The site on the tryptophan synthase alpha chain posed a mixed chemical problem: a binder had to fit a largely hydrophobic pocket of strand residues while accommodating the polar and charged groups around it.

Target sequence: MSRLTELFNRKKERVLNVYCTAGFPEPDSTRPVLRALQAGGADLIELGMPYSDPLADGPVIQASGARALAGGMTIGRLLEQLAGFREEISVPVVLMGYLNPLLQYGFARFCKEAAALGIDGLIVPDIPMFEYEQEYKSIVEGAGLHFIFLVTPETTNDRVRKLDALSSGFLYAVSSSSITGAEKELAPTDDYLLRLKGLYLRNPVLVGFGIRDKASFDAACRHAQGAIIGSAYIQALEKGPDIETATHAFLDSVLGAGSPEGKERPDTALDASR

Starting minibinder, 67 residues: MSESEKYTKFVEKFLEKRIEEFEKKNPGKIKKLEKKLKKVKKKLKKKIDNIFDFYAILAFIVDIFED

All structures and binding effects were predicted by computation, not measured. The starting design met the pocket with its third helix and the neighboring loops with its first. Each variant was made from, and compared with, the best sequence so far, termed the working design.

The first variant combined K43E, at a helix 2 lysine without a stable contact, and D67T, at a terminal aspartate salt-bridged to target R159. The predicted hold on the target was far looser. No reliable pose emerged, so the lost salt bridge was only a possible cause.

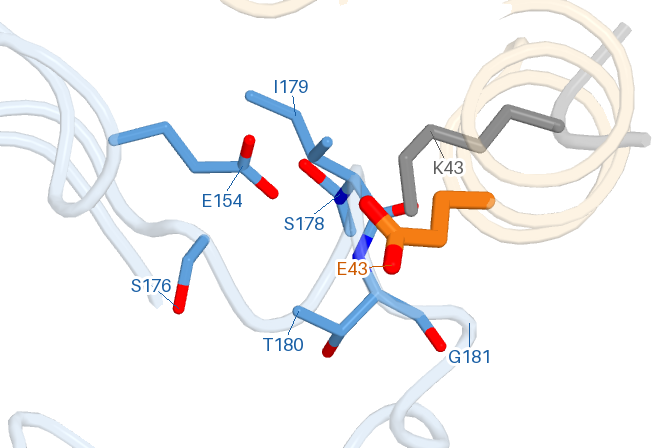
K43E overlaid on the earlier pose, with the old side chain gray, the new one orange and target residues, including E154, S178 and I179, blue. These views use one predicted model apiece and draw its polar contacts as dashes; the discussion ignores those that don't recur across predictions.

N50R altered a loop residue grazing target S231, and Y55R a helix 3 tyrosine that hydrogen-bonded to target E46 among M96, P125, L150, Y172 and V174. This sequence was predicted to bind far more loosely. It could not be placed reliably, plausibly because arginine brought charge into a mostly nonpolar pocket.

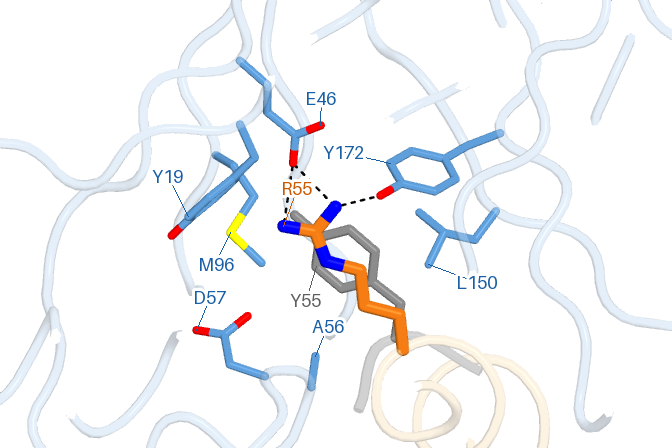
Y55R among target E46, M96, L150 and Y172.

R18M replaced a helix 1 arginine that engaged target P128, E131 and the D126 backbone, while D67Q replaced the aspartate paired with target R159. The computed outcome was positive for binding, and this became the working design. M18 kept only the P128 contact, and Q67 brushed target T156 and R159. Binder A59 now met target L150, and binder D63 hydrogen-bonded to target T152, perhaps offsetting the lost salt bridges.

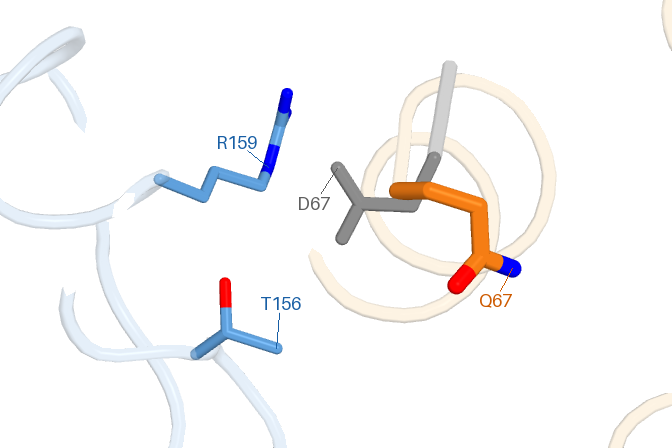
D67Q beside target T156 and R159.

F14R and F60I removed rings resting against target D126 and E154, from helices 1 and 3 respectively. The result was a large loss in predicted binding. No dependable complex was obtained, and either ring may have mattered.

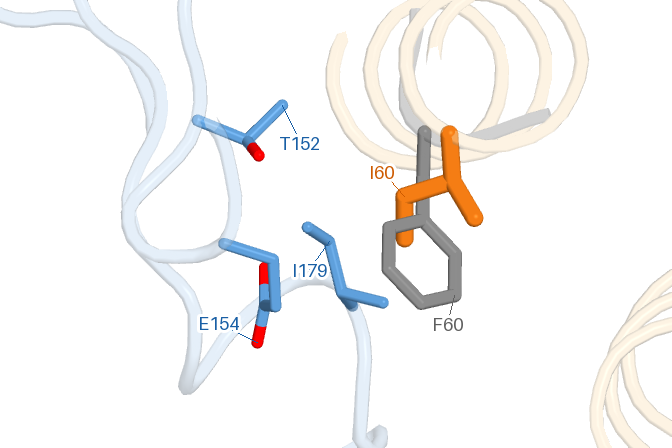
F60I near target T152, E154 and I179.

F60I, facing target E154, was next paired with D63Y, at a helix 3 aspartate that hydrogen-bonded to target T152 and T155 and salt-bridged R159. The variant showed much poorer predicted binding. Its pose was uncertain, but a bulky neutral ring was unlikely to reproduce the aspartate's polar network.

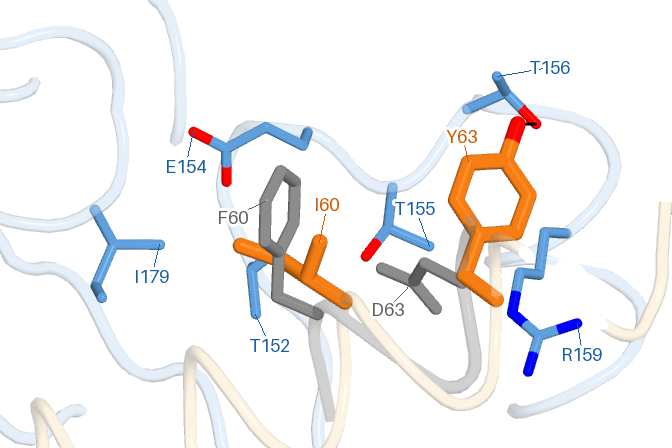
D63Y and F60I near target E154, T155 and R159.

M18V shortened the side chain against target P128, and Y55F removed the hydroxyl bonded to target E46. Predicted affinity decreased relative to the working design. F55 kept the nonpolar pocket contacts without the hydrogen bond, while V18 no longer reached P128. Either edit could have been responsible.

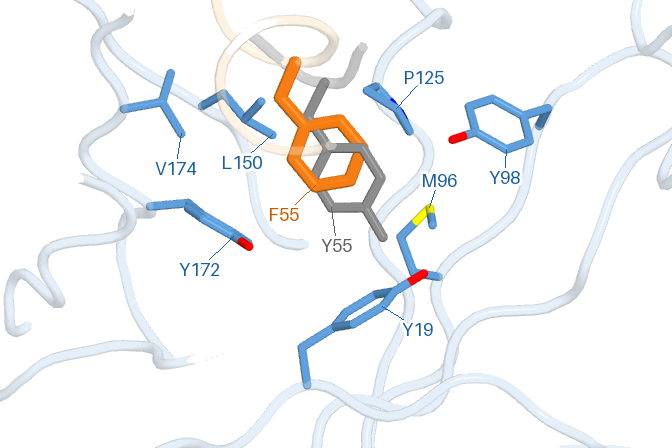
Y55F among target M96, P125, L150 and Y172.

F10R replaced a helix 1 ring lying against target Y51, Y98 and D126, and F54V a helix 3 ring that also met Y98. The modelled hold became much looser. No trustworthy pose was found, possibly because both aromatic partners of target Y98 were gone.

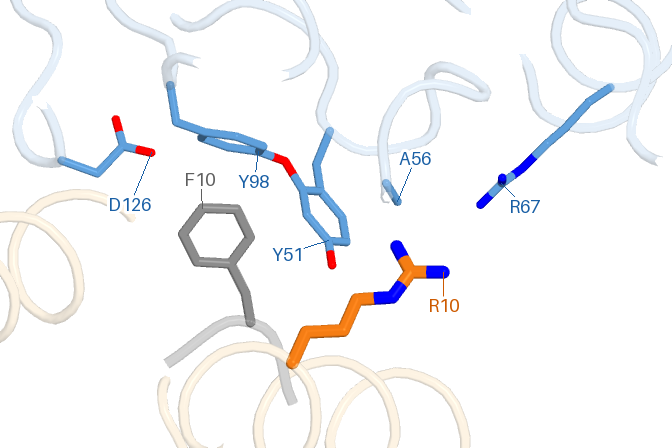
F10R overlaid on the earlier pose near target Y51, Y98 and D126.

F10Y added a hydroxyl to that helix 1 ring, and A59L enlarged a helix 3 residue touching target L150. The sequence was predicted to bind about as tightly and was not retained. In a shifted pose, Y10 hydrogen-bonded to target D126 and the L99 and N100 backbone, and L59 also reached target P125. Binder Y55 lost target L150 and Y172, so gains and losses may have cancelled.

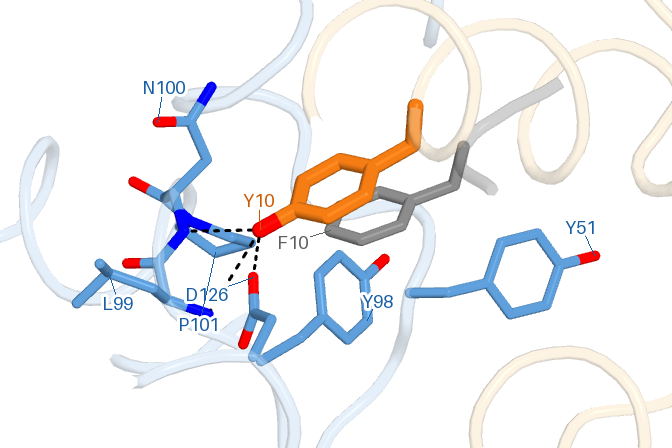
F10Y beside target Y98, L99, N100 and D126.

K6L changed a helix 1 lysine that by then had no persistent contact, and D63G removed the side chain bonded to target T152, T155 and R159. The computed outcome was strongly negative for binding. Placement was unreliable; glycine could not supply those bonds and may also have weakened the helix.

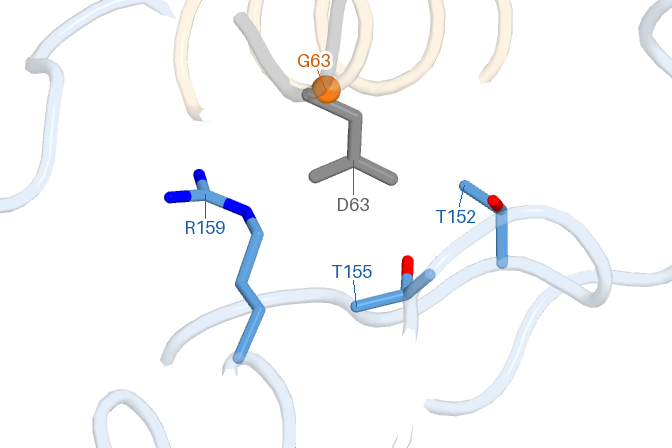
D63G overlaid on the earlier pose beside target T152, T155 and R159.

D53Q altered a helix 3 residue skimming target S178, and D63T the aspartate held by target T152, T155 and R159. The result was a large predicted loss in binding. Q53 remained marginal, T63 made only faint contact with T155 and R159, and binder F10 lost target D126. The missing polar bonds were the likeliest cause.

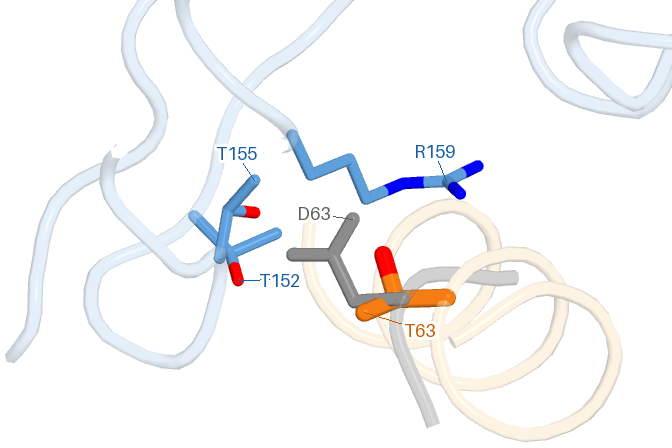
D63T beside target T152, T155 and R159.

Y55W enlarged the pocket tyrosine bonded to target E46, and Q67W the terminal residue near target T156 and R159. The variant showed far poorer modelled binding. W55 stayed in the pocket, reaching target Y19 and hydrogen-bonding to Y98 instead of E46, while W67 found no lasting partner. Binder F10 again lost target D126. The indole may have been too bulky, though the contacts did not explain so large a drop.

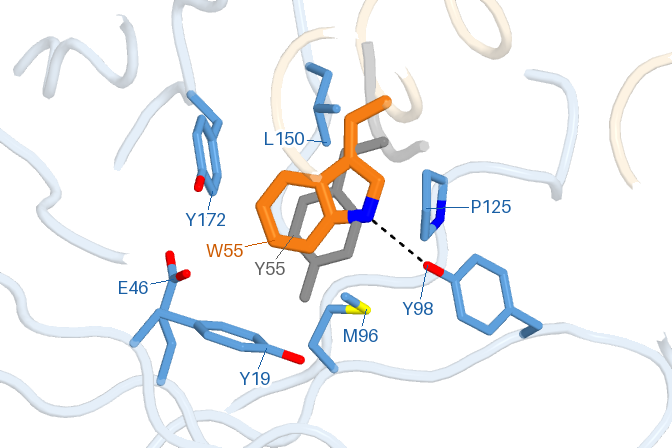
Y55W among target Y19, E46, M96 and Y98.

K13R changed a helix 1 lysine grazing target A56, and Y55L the tyrosine bonded to target E46. Predicted affinity increased, and both edits entered the working design. R13 had no stable contact, whereas L55 nestled among target M96, P125, L150, Y172 and V174. Binder F52 gained target F209, although some contacts lapsed, including the bond from binder D63 to target T152. A compact nonpolar fit apparently could stand in for the E46 hydrogen bond, but the edits were not tested separately.

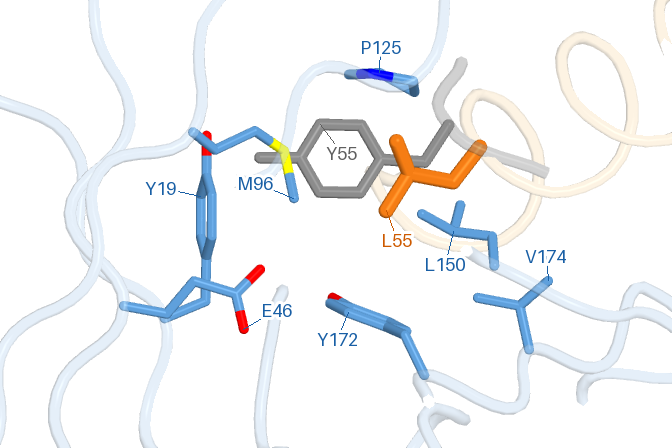
Y55L among target M96, P125, L150, Y172 and V174.

F10R, at the ring against target Y51, Y98 and D126, was combined with D63L, at the aspartate bonded to target T155 and R159. The expected hold was far looser. No credible pose resulted, perhaps because each edit reversed the polarity of an interface position.

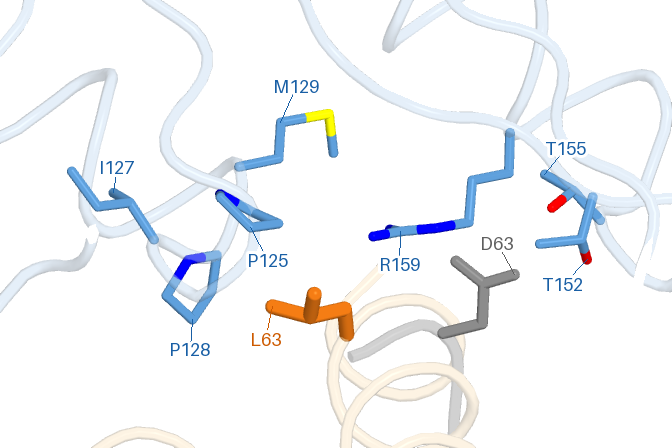
D63L overlaid on the earlier pose near target P128, T155 and R159.

D63T and Q67T put threonines in place of that aspartate and the glutamine lightly touching target T156 and R159. The sequence was predicted to bind much more loosely. The pose shifted, T63 only grazed R159, T67 was disengaged and binder M18 left target P128. Threonine's hydroxyl seemed a poor substitute for a carboxylate.

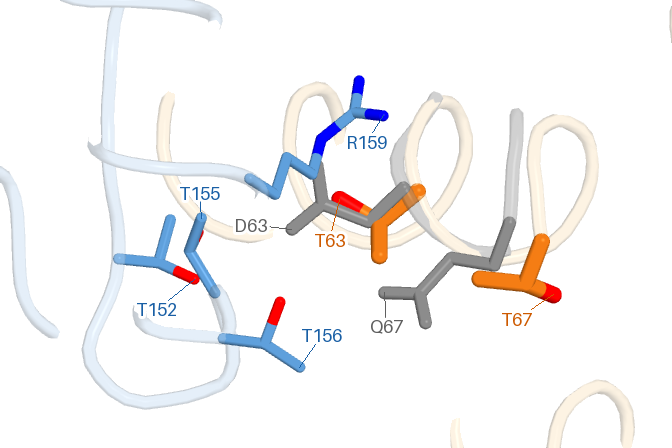
D63T and Q67T near target T155, T156 and R159.

K43T, at a lysine just reaching target E154, accompanied D63T, at the partner of target T155 and R159. The computed effect on binding was strongly negative. T43 contacted target I179 and hydrogen-bonded to the S178 backbone, and binder I57 and F60 also met I179. These additions apparently could not offset the bonds lost at position 63, along with those contacts that had joined binder M18 to target P128 and binder E66 to the target F130 backbone.

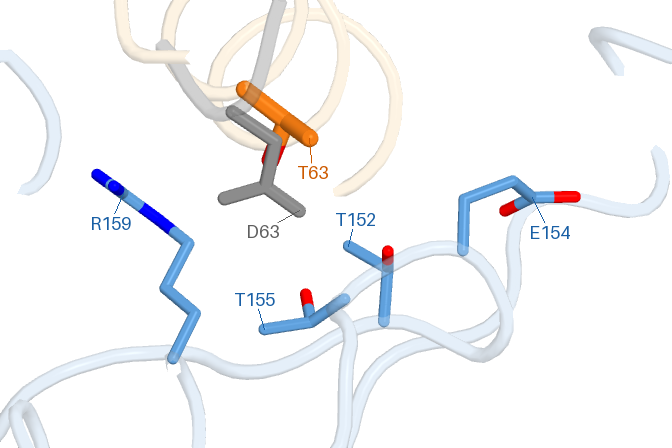
D63T near target E154, T155 and R159.

K43L replaced the same lysine near target E154, and V62L lengthened a helix 3 residue against target P128. The result was a gain in predicted binding, and both edits were carried forward. L43 rested on target S178 and L62 kept P128. Binder K39 hydrogen-bonded to the target I179 backbone, and binder A56 met target V174 and I179. Closer seating against this stretch probably helped, though neither edit could be credited alone.

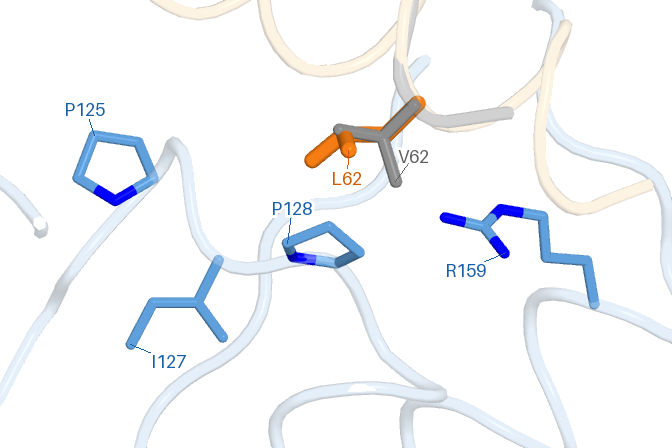
V62L near target P125, I127 and P128.

N50D changed the loop residue grazing target S231, and D53E lengthened the binder aspartate that now hydrogen-bonded to target S176 and S178. Predicted affinity decreased relative to the working design. D50 gained a hydrogen bond to S231, while E53 kept only the one to S178, and binder A56 lost target I179. Glutamate may have been too long, but the mixed contact changes left the cause unclear.

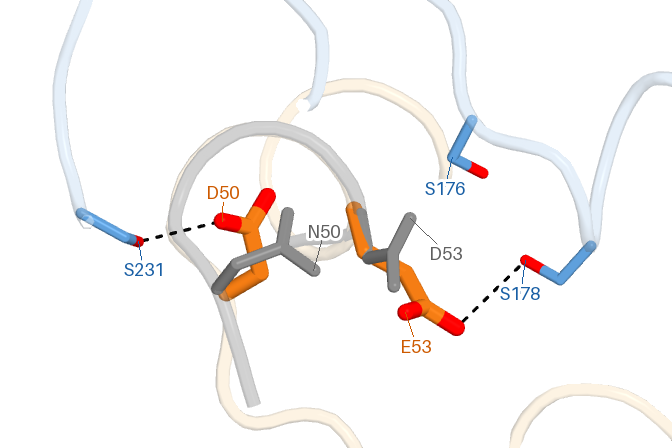
D53E and N50D beside target S176, S178 and S231.

The best design overall carried K13R, R18M, K43L, Y55L, V62L and D67Q. It was predicted to bind far better than the start, with a confidently modelled interface.

Final sequence: MSESEKYTKFVERFLEKMIEEFEKKNPGKIKKLEKKLKKVKKLLKKKIDNIFDFLAILAFILDIFEQ

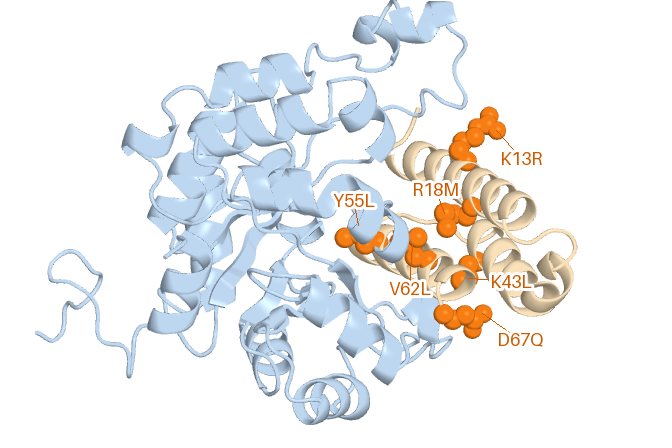
The final complex, with the target pale blue, the binder pale orange and side chains differing from the start as orange spheres.

The predictions favored a nonpolar face on binder helix 3, anchored by acidic residues at one end. Binder F52 lay against target Y172, V174, F209 and I228, and binder E66 engaged target R159 and the M129 and F130 backbone, although neither position was varied. At binder position 55, leucine accompanied a gain, whereas arginine, tryptophan and phenylalanine accompanied losses. Aspartate at binder position 63, bonded to target T155 and R159, was the most consistent preference, since every variant replacing it fared far worse.

Around this core, the models favored aromatic rings at binder positions 10, 14, 54 and 60, methionine at 18 and leucine at 62 against target P128, and leucine at 43 and aspartate at 53 near target S178. Salt bridges from binder positions 18 and 67 appeared dispensable. Because edits always came in pairs, these preferences remained inferences. The predictions argued most clearly against removing the carboxylate at 63, replacing interface aromatics with arginine, or assuming that added hydrogen bonds would tighten binding.